# Fitting a minibinder to a putative sterol carrier protein

How can a binder cover a greasy, methionine-rich surface while accommodating the charged and polar groups around it? That is the problem posed by this site on a putative sterol carrier protein from Bacillota, and the starting point is a helical minibinder of 81 residues.

Target sequence: MSARDELQELVEKMNANPQHIASEKDRIYQINLEESGPLQIVFKAGQVQVVEGAAPDAEVTLIMNEKNFSKMLKDKLNTTMAFMTGGLKVEGKMGLALKLQEIVKLYQ

Starting binder: SRLFEGLSEEEEEEEVERYMRLLEKARELAIERDEEDFMRYVEREYRDFERILRERHPERLEELRRLRRRLERKIEEVKAR

In silico complex, binder last:
Amino acid sequence: MSARDELQELVEKMNANPQHIASEKDRIYQINLEESGPLQIVFKAGQVQVVEGAAPDAEVTLIMNEKNFSKMLKDKLNTTMAFMTGGLKVEGKMGLALKLQEIVKLYQ
Amino acid sequence: SRLFEGLSEEEEEEEVERYMRLLEKARELAIERDEEDFMRYVEREYRDFERILRERHPERLEELRRLRRRLERKIEEVKAR
Repeated sequence: MSARDELQELVEKMNANPQHIASEKDRIYQINLEESGPLQIVFKAGQVQVVEGAAPDAEVTLIMNEKNFSKMLKDKLNTTMAFMTGGLKVEGKMGLALKLQEIVKLYQ
Repeated sequence: SRLFEGLSEEEEEEEVERYMRLLEKARELAIERDEEDFMRYVEREYRDFERILRERHPERLEELRRLRRRLERKIEEVKAR
């Protein structure tokens, strides 16, 4: 199963039971997967969707390989340590990357 | 406990040493970026690691506490400038 498939499954879980995303501000997380290119995780009006491609207005961009993204989606990536070791690059605030990880954790 | 799951005792000791060094670097970077949320997450990481060390490697606790005190002093020095 690809990391994109894993993301789609997680997003369906979030939208089916949106209790932990209902109060999230509208925000776009730009995800640049090193092997397969850009996608966006779009939080809007208490829902979440995956959009292919780049978002020039995203508040934060996370750059990683697909193995690390799969780990992040399963709450098996230590996001701070991945950032410190270069397995995750962040453009924008690191606090937003960690917030995304917290949301993911709530759906495990 | 989940931080080191699946490791032998030798592998775990090496990973503890590696993790302490990475926490020190994370502390320095959090100060440089001056992001309150990032600082808060790094402090939470320190507390979680302290709990694991108390349980599994109590001999390393003082070393971790010294790292936290250095972070606190560095923050005070930056604010005083």

All structures and all shifts in binding are computed predictions, and none has been checked by experiment. Each design makes substitutions in the current lead, the best binder so far, which is initially the starting sequence.

## The methionine patch and its surroundings

Problem 1. Binder Lys25 only grazes target Met84. What does K25E do?

Solution. It is predicted to diminish binding, and no reliable bound arrangement emerges. Charge reversal may matter, but so faint a contact explains little.

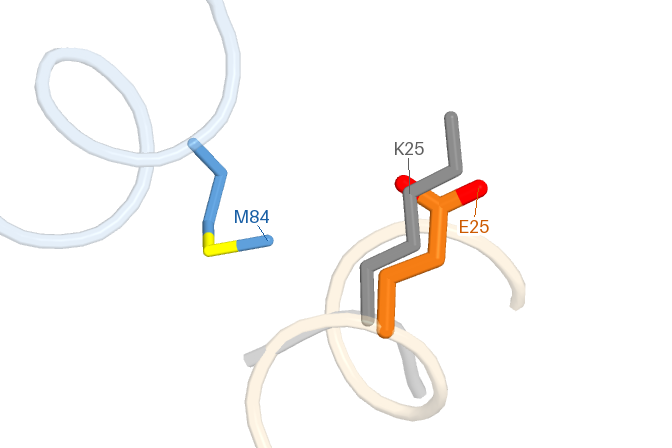
K25E near target Met84, with the old side chain gray, the new one orange and target residues blue. Dashes in these pictures mark polar contacts in a single prediction; some don't hold up in repeat predictions, and the text doesn't count them.

Problem 2. Binder Leu22 rests on target Met81 and Thr85, and Phe38 on target Phe83 and Met94. Binder Glu35 lies against target Lys93 and Met94 and hydrogen-bonds to the backbone of Met94 and Gly95. How do L22I, E35D and F38M fare together?

Solution. The design is a poorer predicted binder, with no dependable pose. These conservative substitutions alter shape or reach, and any of them could be responsible.

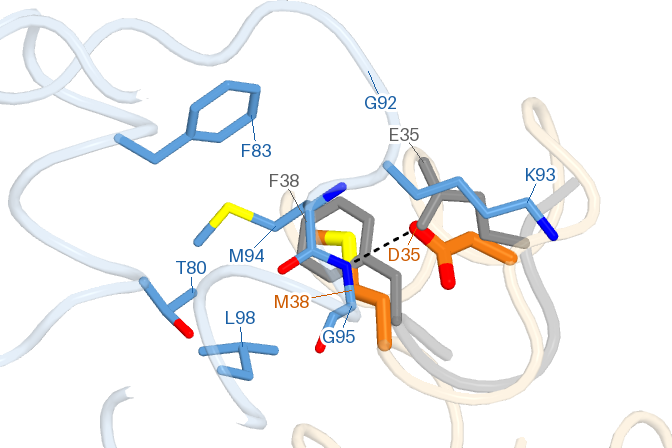
E35D and F38M near target Phe83, Lys93, Met94 and Gly95.

Problem 3. Binder Tyr19 touches target Met81 and hydrogen-bonds to Asn78, while Tyr41 touches target Leu98 and hydrogen-bonds to Glu102. What if Y19E and Y41V accompany E35V at the backbone-binding glutamate?

Solution. Predicted binding diminishes, and the binder's placement is uncertain. Losing two rings and the Glu35 carboxylate plausibly costs both packing and hydrogen bonds.

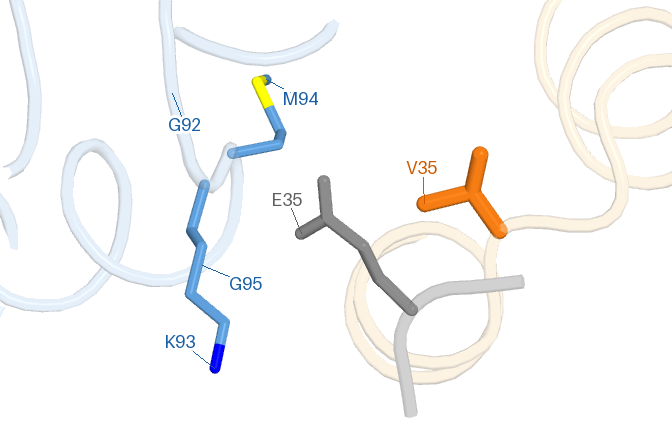
E35V beside target Gly92, Lys93, Met94 and Gly95.

Problem 4. Arg68, in the binder's third helix, has no lasting target contact. Does R68M matter?

Solution. Yes, it gives a poorer predicted binder that cannot be placed reliably. The contacts do not explain why.

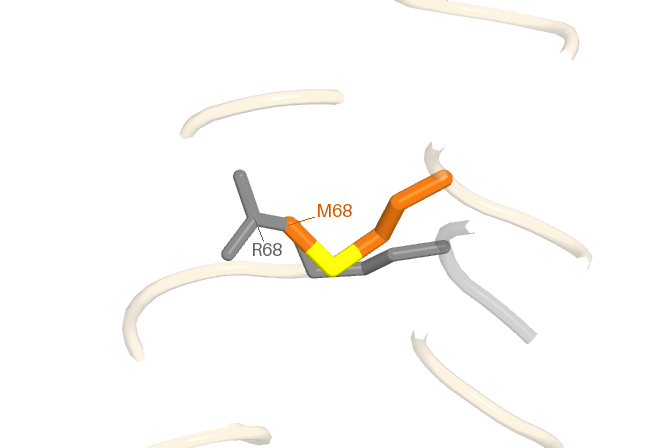
R68M, with no target residue close enough to draw.

Problem 5. Binder Arg33 hydrogen-bonds to the target backbone at Gly92, Glu35 does so at Met94 and Gly95, and Tyr41 meets target Leu98 and Glu102. What follows from R33Q, E35V and Y41G?

Solution. Binding is predicted to diminish sharply, and no convincing complex appears. Backbone bonds may be lost, and glycine may also loosen the binder's second helix.

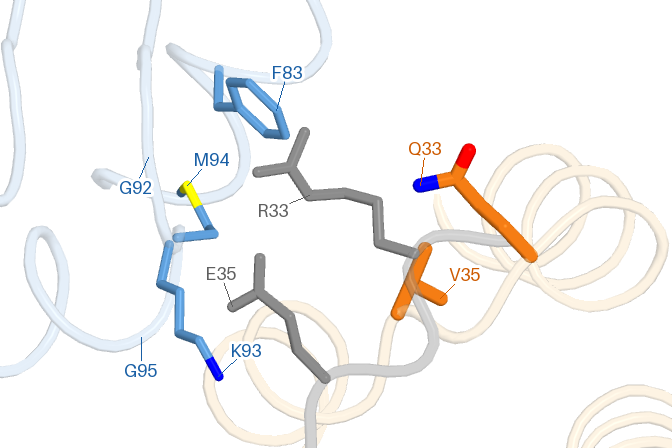
E35V and R33Q, overlaid on the lead's pose, near target Phe83, Gly92 and Met94.

Problem 6. Leu3, in a binder loop, brushes target Asn78. What is the effect of L3Q?

Solution. This is a poorer predicted binder without a settled pose. The marginal contact offers no clear reason.

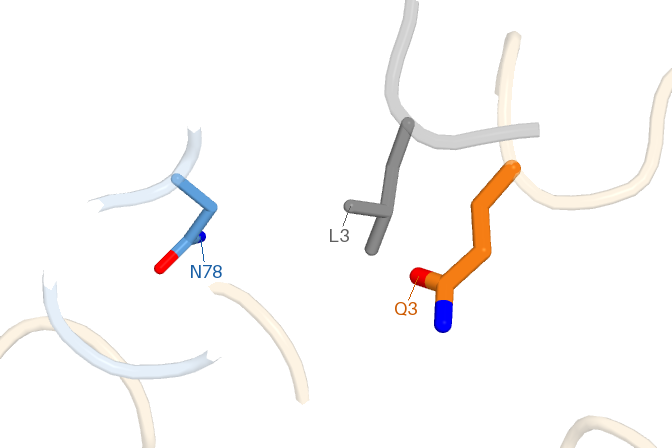
L3Q near target Asn78.

Problem 7. From the binder's second helix, Phe38 presses against target Phe83 and Met94. How does F38N compare?

Solution. It is predicted to diminish binding. No trustworthy pose results, but a small polar amide is probably a weak match for two hydrophobic partners.

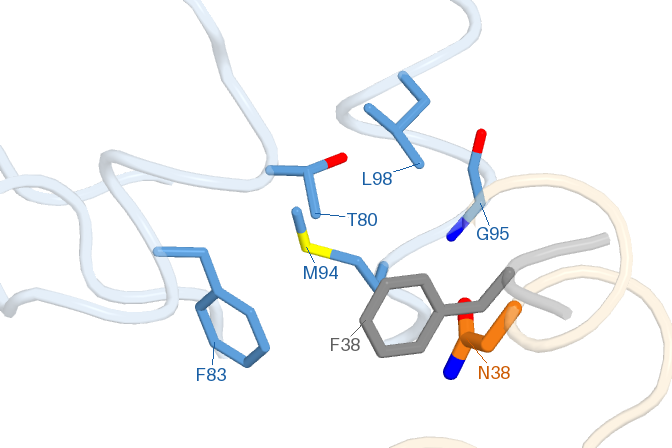
F38N, overlaid on the lead's pose, near target Phe83, Met94 and Leu98.

Problem 8. Binder Glu35 both touches target Met94 and hydrogen-bonds to its backbone. What happens with E35F?

Solution. Predicted binding diminishes, leaving the complex ill defined. A phenyl ring cannot replace the carboxylate's hydrogen bonds, which may matter more here than hydrophobic surface.

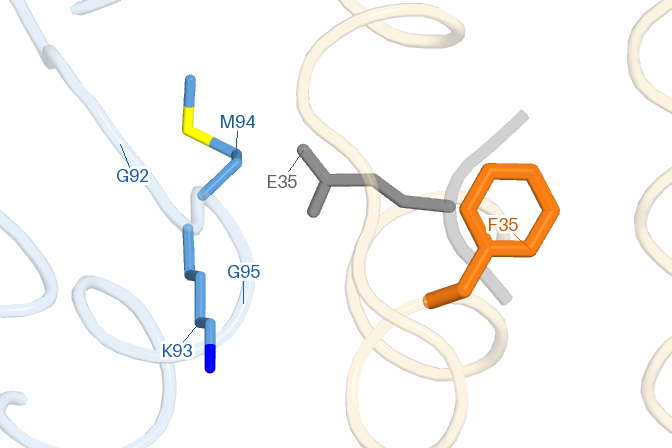
E35F beside target Lys93, Met94 and Gly95.

Problem 9. Binder Glu45 hydrogen-bonds to target Asn78, Lys25 skims target Met84, and Glu35 holds the target backbone. What do K25E, E35D and E45L yield?

Solution. They yield a poorer predicted binder of uncertain placement, so the starting design remains the current lead. K25E is unfavorable alone, so the other two cannot be judged.

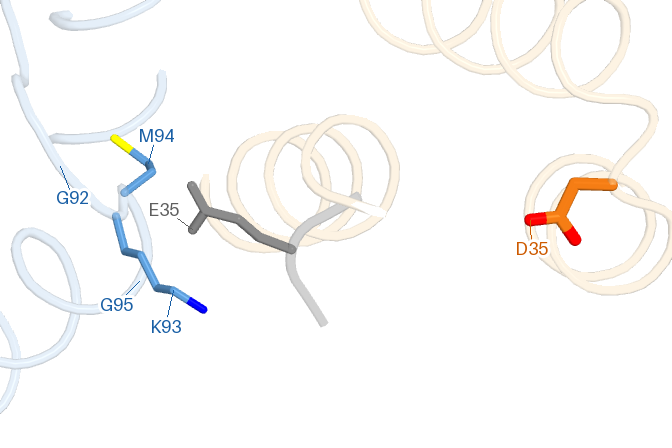
E35D, overlaid on the lead's pose, near target Met94 and Gly95.

## The second helix and target Leu98 and Glu102

Problem 10. Binder Tyr41 lies against target Leu98 and Glu102, hydrogen-bonding to the latter. What does Y41A do?

Solution. It is predicted to boost binding greatly, and this design becomes the current lead. Ala41 still touches target Leu98, while binder Lys25 now packs against target Met84 and Glu45 against target Thr80. The salt bridge from binder Arg44 to target Glu102 is lost. Removing bulk may let the helices settle more comfortably.

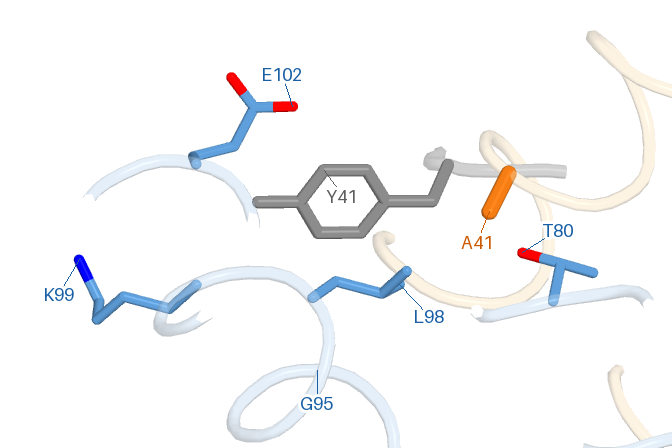
Y41A near target Leu98, Lys99 and Glu102.

Problem 11. Binder Ala41 touches target Leu98, Val42 grazes target Thr80, and Glu45 contacts target Asn78, Thr80 and Met81. How do A41Y, V42L and E45D fare?

Solution. The design is a better predicted binder, and all three substitutions carry forward. Tyr41 meets target Leu98 and Glu102, binder Phe38 reaches Leu98, and the Arg44 salt bridge returns, although Lys25 loses its packing. Leu42 and Asp45 only brush target Thr80. Tyrosine's value therefore seems to depend on its neighbors, though their separate effects are unknown.

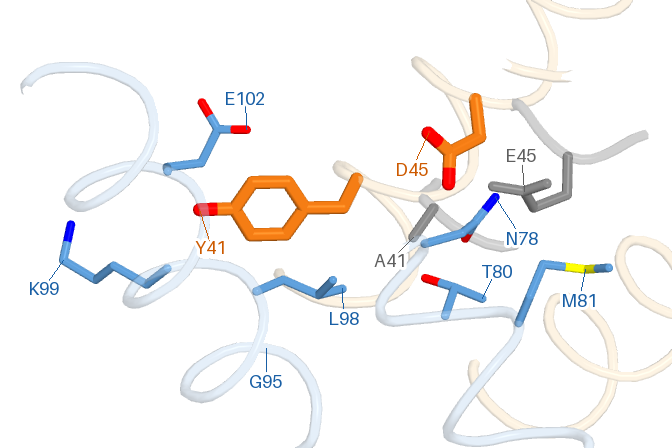
A41Y and E45D near target Asn78, Thr80, Leu98 and Glu102.

## The flanks at target Met81 and Glu102

Problem 12. Binder Tyr19 rests on target Met81, while Tyr46 and Phe49 make no consistent target contact. What comes of Y19K, Y46F and F49Y?

Solution. Together they are predicted to diminish binding. Lys19 scarcely reaches Met81, and the other two still lack steady contacts. Lost ring packing is a plausible cause, though it is not isolated.

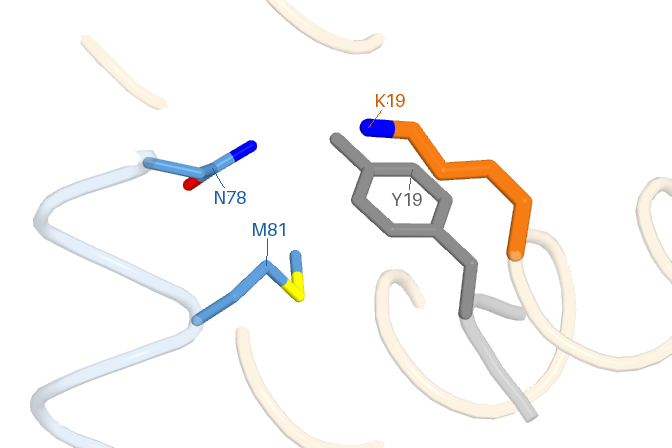
Y19K near target Asn78 and Met81.

Problem 13. Binder Arg44 forms a salt bridge with target Glu102. What does R44K change?

Solution. Predicted binding is essentially unchanged, and the current lead stays. Lys44 keeps the bridge, and binder Tyr41 gains a hydrogen bond to Glu102. Either positive side chain appears to serve.

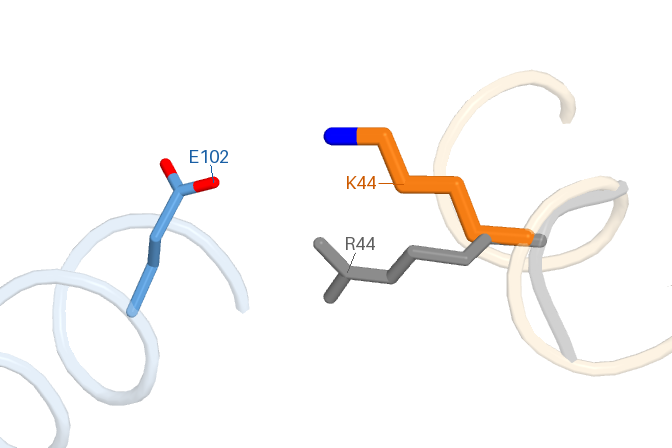
R44K beside target Glu102.

Problem 14. Binder Tyr46 has no steady partner on the target. What does Y46F do alone?

Solution. Predicted binding stays about level, so it is not adopted. Phe46 also lacks a partner. Elsewhere, binder Tyr19, Leu22 and Tyr41 gain contacts with target Asn78, Met84 and Lys99, respectively, without evident benefit. The hydroxyl seems dispensable.

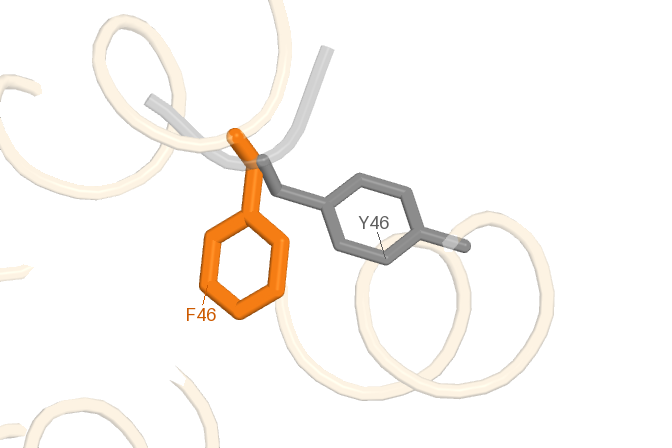
Y46F, with no target residue close enough to draw.

Problem 15. Binder Met39 and Arg47 lack steady target contacts, whereas Tyr19 covers target Met81. How do Y19K, M39L and R47E perform?

Solution. The result is a poorer predicted binder. None of the new residues holds a target contact, although binder Leu22, Arg33 and Tyr41 gain some. With Y19K in two poorer designs, suspicion falls on the missing ring, short of proof.

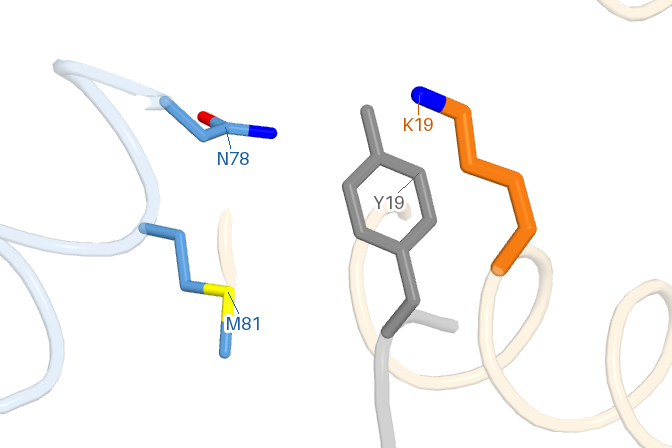
Y19K with target Asn78 and Met81.

## The hydrophobic center around target Phe83

Problem 16. Binder Arg18, Lys25 and Leu42 lightly touch target Thr85, Met84 and Thr80, respectively. What follows from R18T, K25I and L42D?

Solution. Predicted binding diminishes steeply, and no credible pose remains. Aspartate in place of leucine might disturb the helix or its packing, but these light contacts cannot identify the cause.

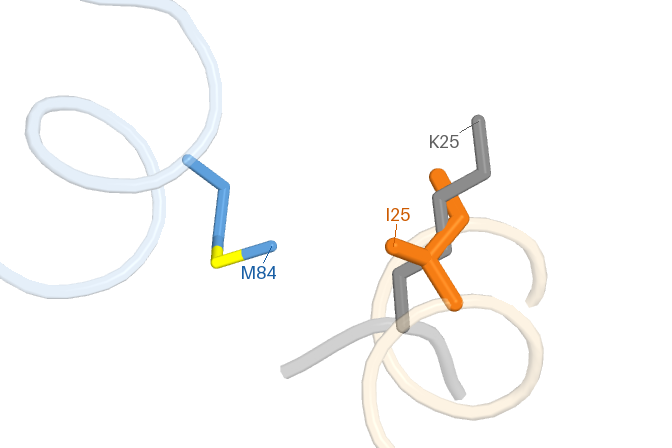
K25I, overlaid on the lead's pose, near target Met84.

Problem 17. Binder Phe38 nestles among target Phe83, Met94 and Leu98. How does F38M fare?

Solution. It makes a far poorer predicted binder. Met38 keeps only Met94, while binder Asp45 gains a hydrogen bond to target Thr80. Hydrophobicity alone seems insufficient without the broad ring that spans this patch.

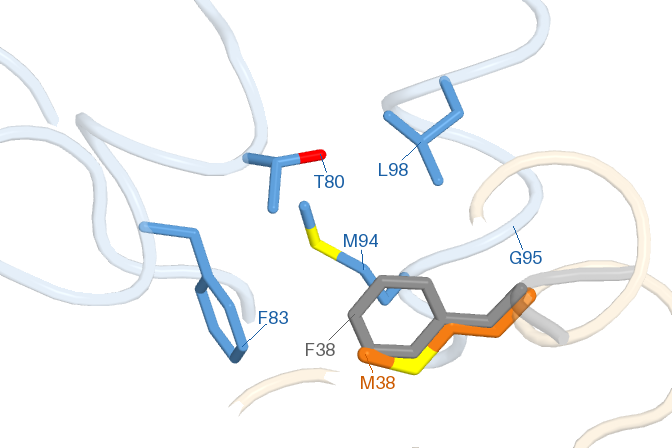
F38M near target Phe83, Met94 and Leu98.

Problem 18. Binder Lys25 grazes target Met84, Phe38 fills that same hydrophobic patch, and Arg44 pairs with target Glu102. What do K25N, F38Y and R44K do?

Solution. They are predicted to diminish binding greatly. Asn25 still grazes Met84 and Lys44 keeps the bridge, but Tyr38 loses target Leu98 while retaining Phe83 and Met94. New contacts from binder Leu22 and Asp45 do not compensate. Since R44K alone is neutral, a hydroxyl in hydrophobic surroundings is the likely liability, though K25N may contribute.

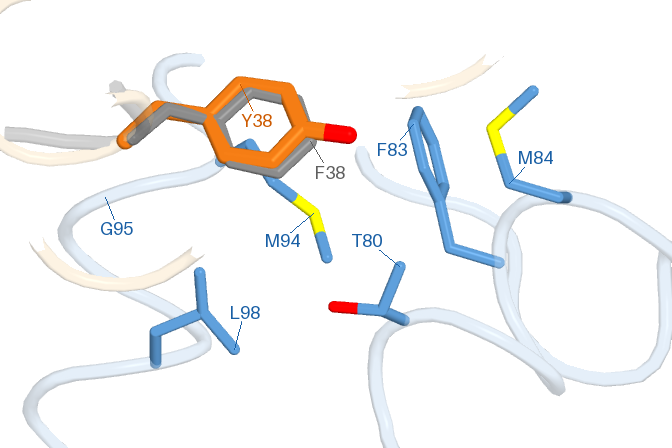
F38Y near target Phe83, Met94 and Leu98.

## The whole interface

The best design is that of Problem 11, a far better predicted binder than the start, with a confidently modelled interface. Because Tyr41 is restored, its only net substitutions are V42L and E45D.

Final binder: SRLFEGLSEEEEEEEVERYMRLLEKARELAIERDEEDFMRYLERDYRDFERILRERHPERLEELRRLRRRLERKIEEVKAR

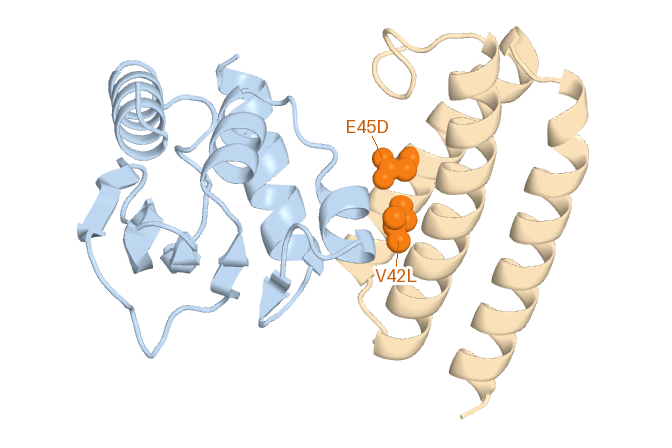
The final complex, with the target pale blue, the binder pale orange and side chains that differ from the start as orange spheres.

The predictions favor phenylalanine at binder position 38, spanning target Phe83, Met94 and Leu98. Along the first helix, binder Tyr19, Leu22, Ala26 and Leu29 supply nonpolar surface for target Met81, Thr85, Met84 and Phe83, although positions 26 and 29 are untested.

At the edges, they favor glutamate at binder position 35 for the target backbone, and accept arginine or lysine at 44 opposite target Glu102. Position 41 depends on context: alanine does better alongside Val42 and Glu45, while tyrosine alongside Leu42 and Asp45 does best.

The predictions disfavor methionine or asparagine at 38, and probably tyrosine. They also disfavor phenylalanine at 35 and, on evidence from combined substitutions only, charged residues at 19 or aspartate at 42.